# Shaping a nanobody against an S1 motif domain

A tyrosine, aromatic yet able to hydrogen-bond, sits in a loop just after a methionine and a proline in this target, the S1 motif domain of polyribonucleotide nucleotidyltransferase from *Phocaeicola vulgatus*. The binder was a nanobody, with three variable loops called CDR1, CDR2 and CDR3. Every statement about structure or binding here was inferred from computed models, and nothing was measured.

Target sequence: GEVYVGKVRSVMPYGVFVEFLPGKDGLLHISEIDWKRLETIEEAGLKEGDEIEVKLLDIDPKTGKFKLSHK

Starting nanobody: QVQLVEYGGGSVQAGGYLRLSCVASGSTSSIQVMGWYRQAPGKERELVASILSPESIHYADSVKGRFTISRDNAKNTVYLQMNSLKPEDTAVYYCAAYVYSGGPTEYWGQGTQVTVSS

Structure prediction before any mutation:
Amino acid sequence: GEVYVGKVRSVMPYGVFVEFLPGKDGLLHISEIDWKRLETIEEAGLKEGDEIEVKLLDIDPKTGKFKLSHK
Amino acid sequence: QVQLVEYGGGSVQAGGYLRLSCVASGSTSSIQVMGWYRQAPGKERELVASILSPESIHYADSVKGRFTISRDNAKNTVYLQMNSLKPEDTAVYYCAAYVYSGGPTEYWGQGTQVTVSS
């Protein structure tokens, strides 16, 4: 549940990958960007290099992958 | 790598239903997101649904309320339950899997035809 200021590294139709700590990238899924439903990732208005506050929801213990939210 | 194979396509009448499945093999433990895209003749491929977790699912507006995506991690399989099918749902449906390792990598299935007749 901690909040970080991350940098957008990749924009994909299903979400954005955000570097929220040095060397640590997590996925901000399109469903986790806003309380208002987004139809497309373009509606989020995010591009590579943008800063965004994200909350760390989970770390998959098997893969070490980081699940992020902006809600 | 990752190989994806789609199952369950076919022809149905409007109002009908189909269930698609997509089985992943290979280095499947690294897959973060799975999803379904579709491409109708003469149109661009569009995202239909994507799933990160049971709590993080997205649907295109055109299918919301009619289609349900789900994932069985033990079987490395993603499903798309398609209810209340309409002729405009006619398309080739593609399974996709996404792996992030220094950058996003996308894997695609070969596609399965869904045809909905009026």

Residues are numbered sequentially along each chain, not by an antibody scheme. At each step, a script made replacements in the nanobody, and the result was compared with the working design, the best so far. At first this was the starting nanobody, which could not be placed reliably on the target.

## 1. Ser56→Asn and His58→Tyr

Ser56→Asn and His58→Tyr, both in CDR2, left predicted affinity about the same. The model nevertheless showed a defined interface. Asn56, whose amide can donate and accept hydrogen bonds, bonded to the target's Ser31, Glu32 and Lys67, while Tyr58 rested on target Ile30 and hydrogen-bonded to the Glu39 backbone. These plausible contacts brought no advantage, and neither replacement was kept.

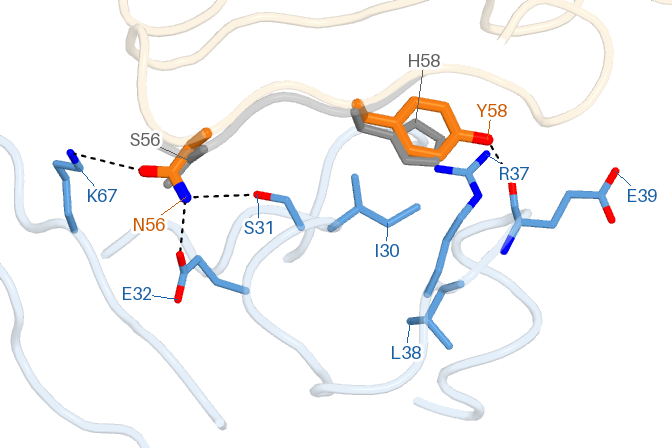
His58→Tyr and Ser56→Asn with target Ile30, Ser31, Glu32, Glu39 and Lys67, with old side chains gray, new ones orange and target residues blue. These views use one predicted model apiece and draw its polar contacts as dashes; the text follows the consensus of the predictions, so the two can differ.

## 2. His58→Ile and Tyr59→Ser

Predicted binding was weaker with His58→Ile and Tyr59→Ser. CDR2 lost two neighboring rings, but with the binder's placement uncertain before and after, no contact could explain the decline.

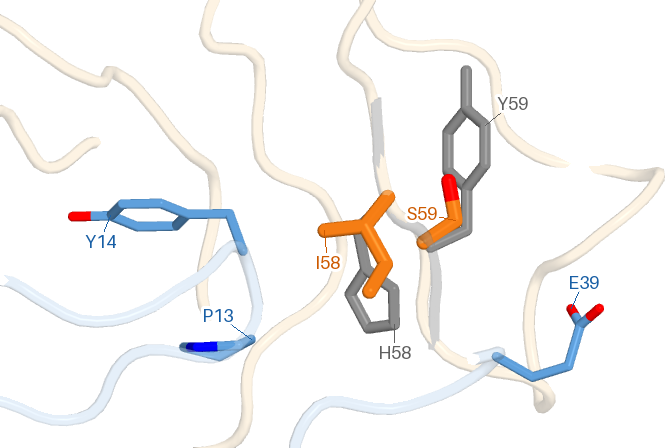
His58→Ile and Tyr59→Ser with target Pro13, Tyr14 and Glu39, the old binder laid onto the new pose.

## 3. Ser50→Lys and Tyr98→His

The calculation disfavored Ser50→Lys in CDR2 combined with Tyr98→His in CDR3. One introduced a long, positive side chain and the other a smaller ring. No dependable complex emerged to tell their effects apart.

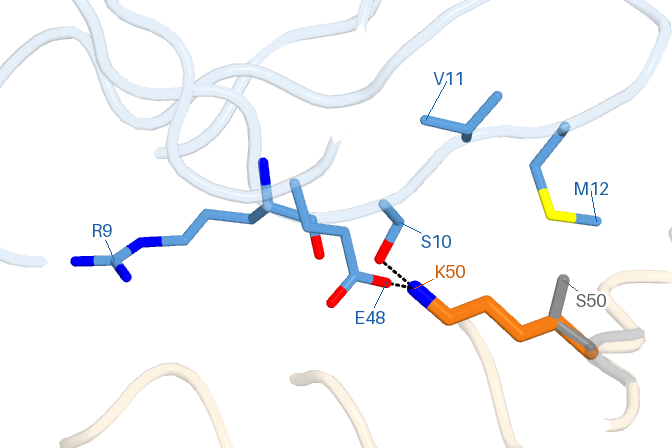
Ser50→Lys with target Arg9, Ser10, Val11, Met12 and Glu48, the old binder laid onto the new pose.

## 4. Tyr100→Trp and Pro104→Thr

Tyr100→Trp and Pro104→Thr were predicted to diminish binding. They enlarged an aromatic group in CDR3 and removed a proline's restraint on its backbone. Either might have unsettled the loop, though the model was too uncertain to say.

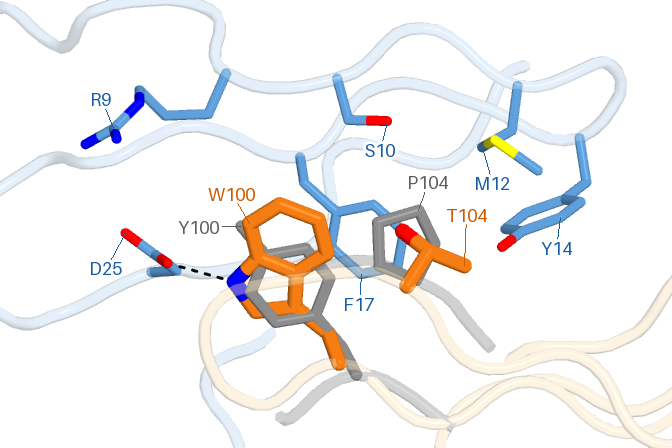
Tyr100→Trp and Pro104→Thr with target Met12, Tyr14, Phe17 and Asp25.

## 5. His58→Tyr and Tyr59→Gly

His58→Tyr with Tyr59→Gly was predicted to be tolerated, without gain. Unlike in step 1, Tyr58 had no trustworthy contacts, this time beside a flexible glycine. The working design stayed as it was.

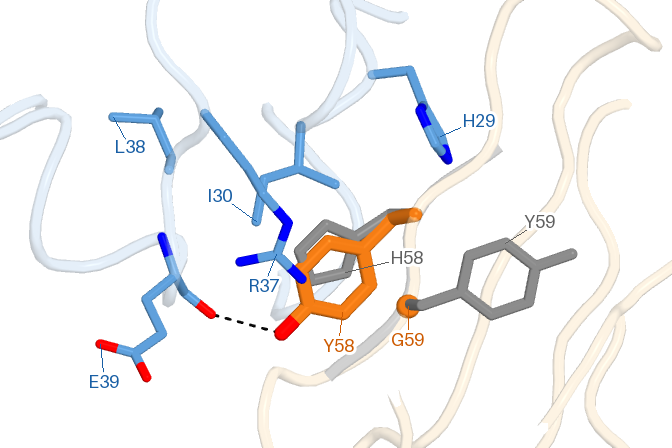
His58→Tyr and Tyr59→Gly with target His29, Ile30, Arg37, Leu38 and Glu39.

## 6. Ser30→Pro and Ser56→Tyr

Predicted affinity was lower after Ser30→Pro in CDR1 and Ser56→Tyr in CDR2. Proline removes a backbone hydrogen-bond donor and tyrosine needs far more room than serine, but neither could be located reliably against the target.

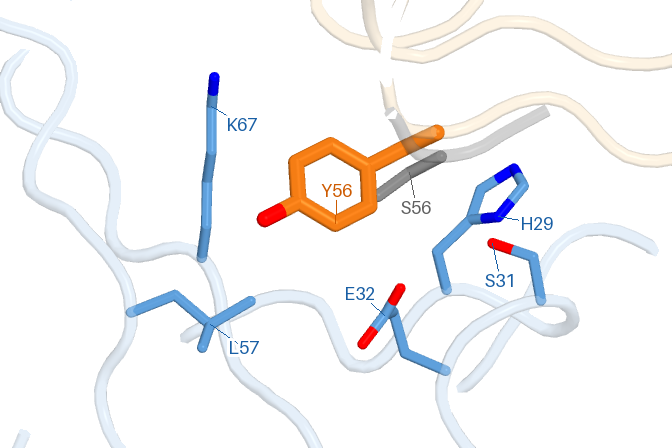
Ser56→Tyr with target His29, Ser31, Glu32, Leu57 and Lys67.

## 7. Ser29→Ala and Ser50→Phe

Ser29→Ala in CDR1 and Ser50→Phe in CDR2 were together predicted to be damaging. Both traded a hydroxyl for a nonpolar group, and the docking remained unresolved. As in step 3, a larger residue at binder position 50 accompanied a decline.

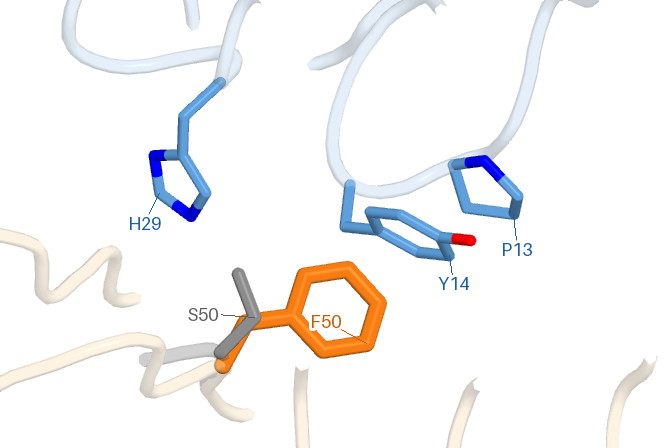
Ser50→Phe with target Pro13, Tyr14 and His29.

## 8. Ser50→Lys and Ser56→Trp

Combining Ser50→Lys with Ser56→Trp weakened predicted binding. Two small CDR2 side chains became large ones, so crowding was a possible cause, although there was no credible interface in which to check it.

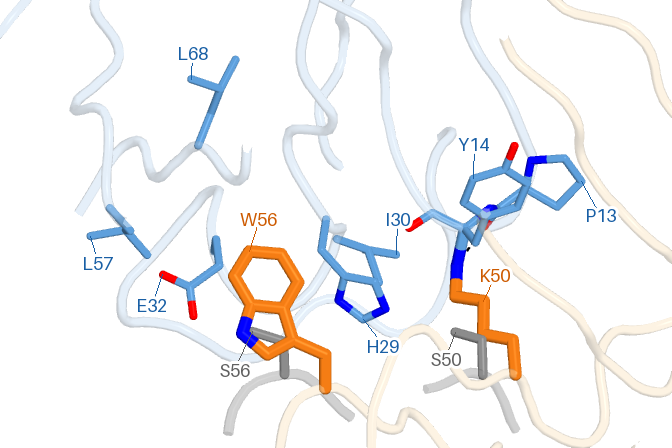
Ser56→Trp and Ser50→Lys with target Tyr14, His29, Ile30 and Glu32.

## 9. Ser56→Arg and Glu106→Gln

Ser56→Arg, together with Glu106→Gln in CDR3, was disfavored by the calculation. Both made the binder more positive, yet no reliable charge pairing appeared. At binder position 56, tyrosine, tryptophan and arginine had now all featured in declines and the smaller asparagine had not, suggesting limited room.

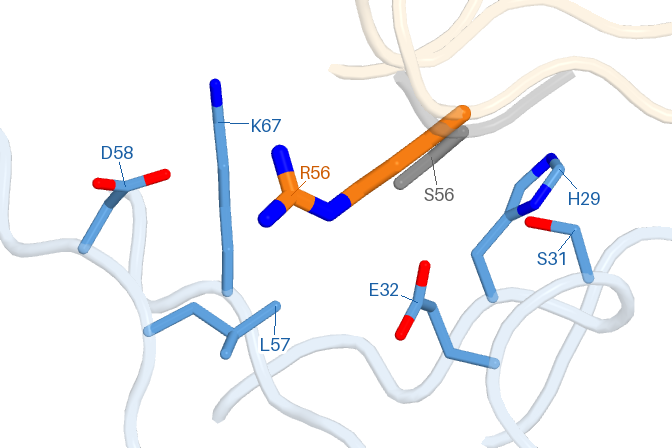
Ser56→Arg with target His29, Glu32, Asp58 and Lys67.

## 10. Val33→Phe and Leu52→Glu

With Val33→Phe in CDR1 and Leu52→Glu in CDR2, predicted affinity fell. One compact hydrophobic residue became a ring and another became an acid. The binder's position stayed in doubt, leaving the result unexplained.

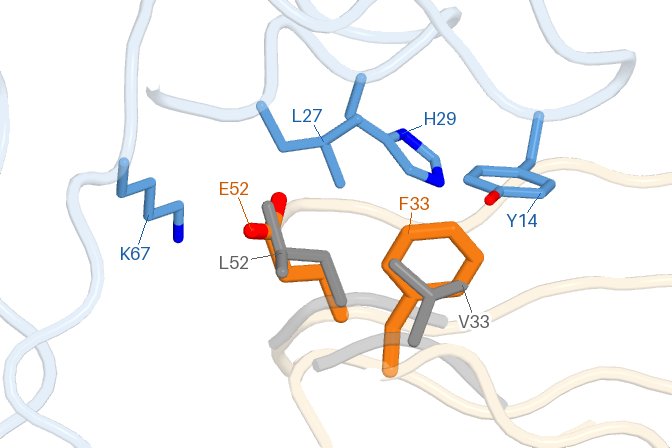
Leu52→Glu and Val33→Phe with target Tyr14, Leu27, His29 and Lys67.

## 11. Ile51→Thr and Tyr98→Trp

Ile51→Thr in CDR2 and Tyr98→Trp in CDR3 made little difference to predicted binding. Contacts did become readable: Trp98 lay against the target's Tyr14, the loop tyrosine, and Thr51 grazed target His29. Pairing aromatic rings was evidently not enough, and the starting nanobody remained the working design.

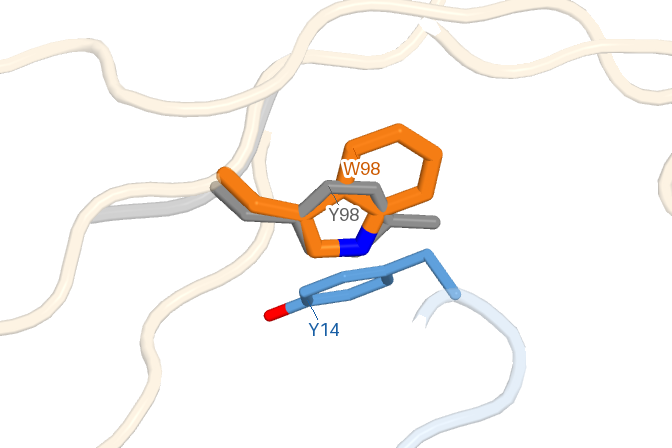
Tyr98→Trp with target Tyr14.

## 12. Ser53→Thr and Tyr98→His

Ser53→Thr in CDR2 and Tyr98→His in CDR3 were predicted to boost binding greatly, and the variant became the working design. An uncertain placement gave way to a defined one, with Thr53 hydrogen-bonded to the target's Lys67 and His98 against target Tyr14.

Threonine keeps serine's hydroxyl but adds a methyl group that may have steadied the loop, and histidine offers a compact, polar ring to the tyrosine. Neither could take sole credit. His98 had also appeared in the disfavored step 3, so it did not guarantee a gain.

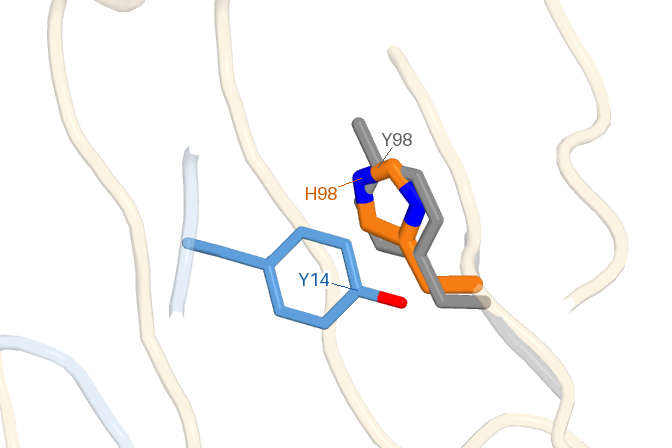
Tyr98→His with target Tyr14.

## 13. Gln32→Asp and His58→Tyr

Predicted affinity was higher with Gln32→Asp in CDR1 and His58→Tyr in CDR2, and both were carried forward. Gln32 had leaned on the target's Leu27 and Lys65. Asp32 lay against Phe17 and Lys65 instead, forming a salt bridge to the lysine that a neutral amide could not. Tyr58 preserved the histidine's contact with target Ile30 and its hydrogen bond to the Glu39 backbone, though it no longer packed against Glu39.

Elsewhere, the binder's Val33, Leu47 and Ser56 gained contacts with target Leu27, Tyr14 and Glu32, respectively. Binder Leu52 left target Leu27, and binder Thr53 and Ser56 lost their hydrogen bonds to target Lys67. The salt bridge was an attractive explanation for the gain, but it was never tested alone.

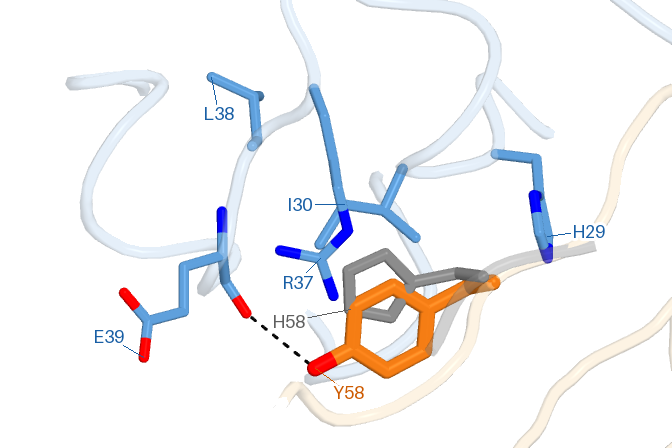
His58→Tyr with target His29, Ile30, Arg37, Leu38 and Glu39.

## 14. Leu52→Tyr and Glu55→Ser

Leu52→Tyr and Glu55→Ser in CDR2 made predicted binding much weaker. Leu52 had nestled against the target's His29 and Lys67, and the tyrosine reached Leu27 as well. Binder position 55 made only glancing contact in either form.

New hydrogen bonds ran from binder Thr53 to target Lys67 and from binder Tyr100 to target Asp25. However, the binder's Asp32, Val33 and Ser56 slipped away from target Phe17, Leu27 and Glu32, respectively. The larger ring may have disturbed the surrounding fit, and the pair was dropped.

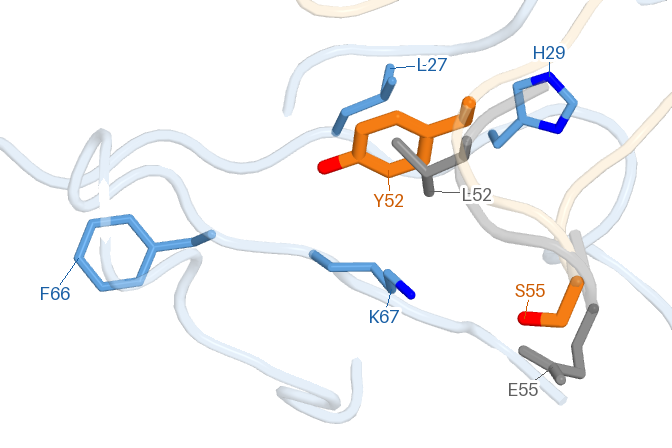
Leu52→Tyr and Glu55→Ser with target Leu27, His29, Phe66 and Lys67.

## 15. Ile31→Trp and Leu52→Glu

The calculation strongly disfavored Ile31→Trp in CDR1 with Leu52→Glu in CDR2. Ile31 had brushed the target's Lys65, whereas tryptophan found no lasting partner. Glu52 kept leucine's contacts, added target Leu27 and formed a salt bridge with Lys67.

Despite a few other new contacts, binder Asp32 again lost target Phe17, and binder Ser56 its packing against Glu32. Shielding a charge from water is costly, which may have outweighed the salt bridge, though the tryptophan could equally have been responsible.

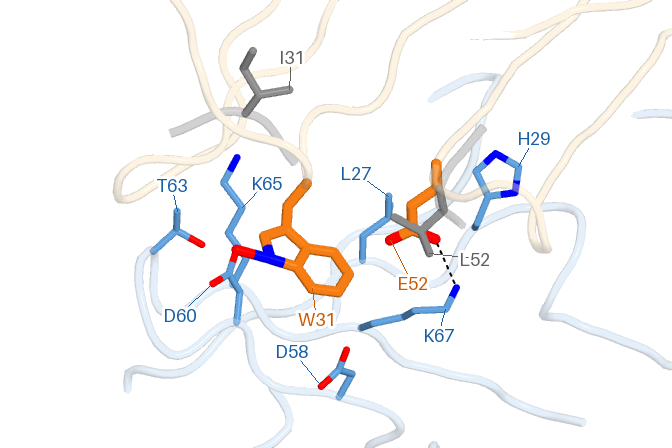
Leu52→Glu and Ile31→Trp with target Leu27, His29, Lys65 and Lys67.

## 16. Ile31→Leu and Glu106→Thr

Ile31→Leu and Glu106→Thr lowered predicted affinity sharply. The old residues had only skimmed the target's Lys65 and Met12, respectively, and the new ones made no persistent contact. Binder Leu52 took over target Leu27 from Val33, and binder Tyr100 bonded to target Asp25, while binder Asp32 once more parted from Phe17. Such light direct contacts hardly explained so large a drop, so the replaced residues may have supported the shapes of their loops.

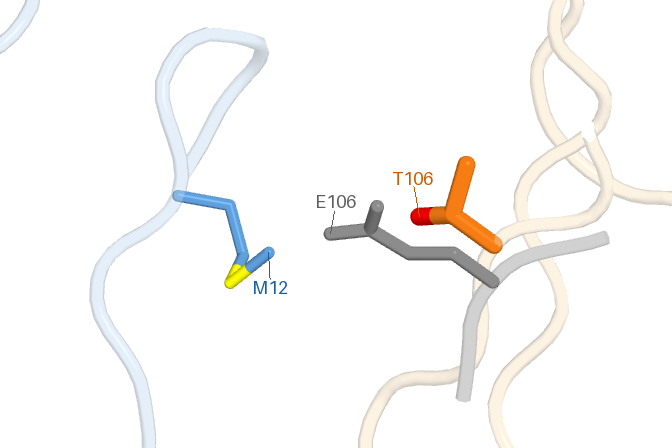
Glu106→Thr with target Met12.

## 17. Val33→Ala and His98→Tyr

Val33→Ala, paired with the reversion His98→Tyr, was predicted to be very damaging. Valine had touched both Tyr14 and Leu27 of the target, but alanine only just reached Leu27. Tyr98 still met target Tyr14, as histidine had, and binder Glu106 settled against target Met12. Lost hydrophobic packing was a reasonable explanation, although the larger ring at binder position 98 may also have fitted less well.

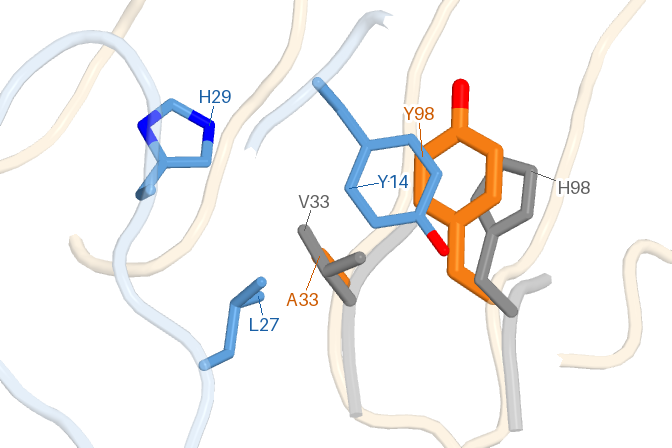
Val33→Ala and His98→Tyr with target Tyr14, Leu27 and His29.

## 18. Ser30→Thr and Ile51→Leu

Ser30→Thr in CDR1 and Ile51→Leu in CDR2 were predicted to be advantageous, and both entered the working design. Thr30 kept the hydrogen bond that serine had made through its backbone to the target's Lys65. Leu51, like isoleucine, made only faint contact with target His29. These unchanged contacts did not explain the gain, which perhaps came from better packing within the binder.

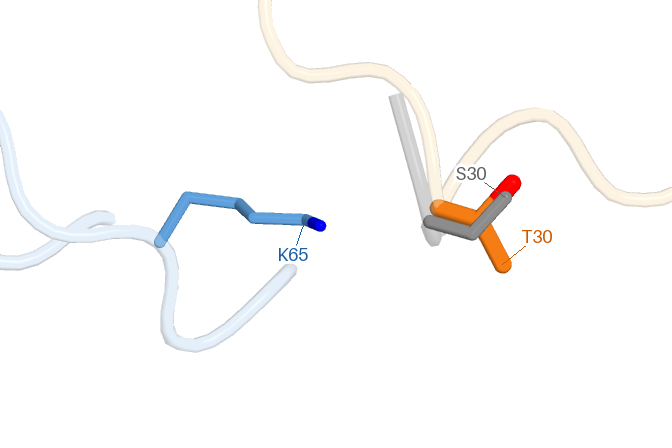
Ser30→Thr with target Lys65.

## 19. Leu52→Trp and Thr53→Asp

Predicted binding was far weaker after Leu52→Trp and Thr53→Asp, so neither was kept. Leu52 had fitted against the target's His29 and Lys67, with Thr53 also resting on Lys67. Afterward, the binder could no longer be positioned with confidence. An aspartate near a lysine might seem promising, but the added charge, the tryptophan's bulk or both apparently disrupted this patch.

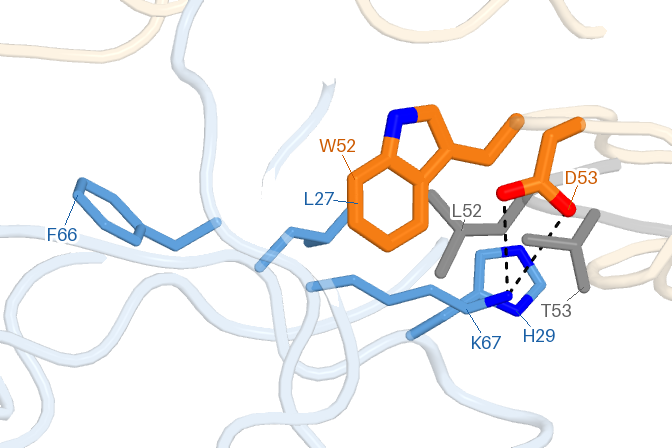
Leu52→Trp and Thr53→Asp with target Leu27, His29, Phe66 and Lys67.

## The resulting design

The best design overall came from step 18. It carried Ser30→Thr, Gln32→Asp, Ile51→Leu, Ser53→Thr, His58→Tyr and Tyr98→His, with a confidently modelled interface and much stronger predicted binding than the start.

Final nanobody: QVQLVEYGGGSVQAGGYLRLSCVASGSTSTIDVMGWYRQAPGKERELVASLLTPESIYYADSVKGRFTISRDNAKNTVYLQMNSLKPEDTAVYYCAAHVYSGGPTEYWGQGTQVTVSS

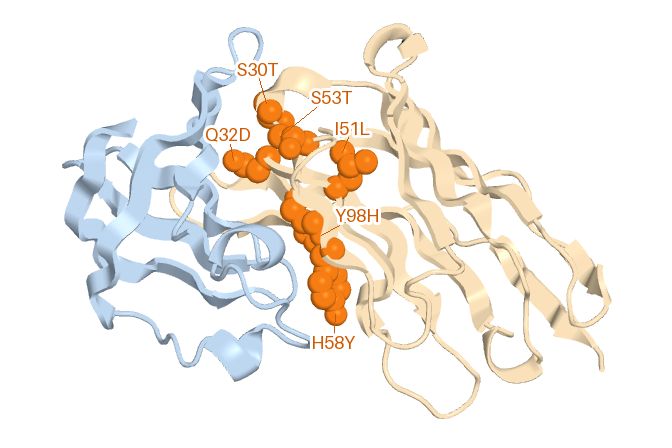
The whole final complex, with the target pale blue, the binder pale orange and side chains that differ from the start as orange spheres.

## What this target wants from a binder

The predictions favored compact side chains around the target's Tyr14 and Leu27. The binder's Val33 contacted both, His98 met Tyr14, and framework Leu47 covered Pro13 and Tyr14. Nearby, binder Tyr100 lay on target Phe17 and Asp25, and binder Pro104 on Met12.

The target's lysines were matched differently. At Lys65, the calculation favored a design with the acidic Asp32, alongside backbone hydrogen bonds from binder Thr30 and Tyr100. At Lys67, it favored the modest, uncharged Leu52 and Thr53.

Small polar residues suited binder positions 50 and 56, where serines hydrogen-bonded to target His29 and Glu32. Binder Tyr58 combined a ring against target Ile30 with a bond to the Glu39 backbone. Target Arg37 engaged the backbone of binder Tyr59 and formed a salt bridge with framework Asp61, although like charges lay close: binder Asp61 by target Glu39, and binder Lys64 by target Arg37.

The predictions argued against bulk at binder positions 50, 52 and 56, acids at 52 and 53, and replacing Val33, Ile31 or Glu106. Because replacements always came in pairs, these were patterns rather than isolated effects. Overall, the calculation favored modest changes that kept the fit across Tyr14, Phe17, Leu27 and both lysines, and an added hydrogen bond or salt bridge did not by itself ensure stronger predicted binding.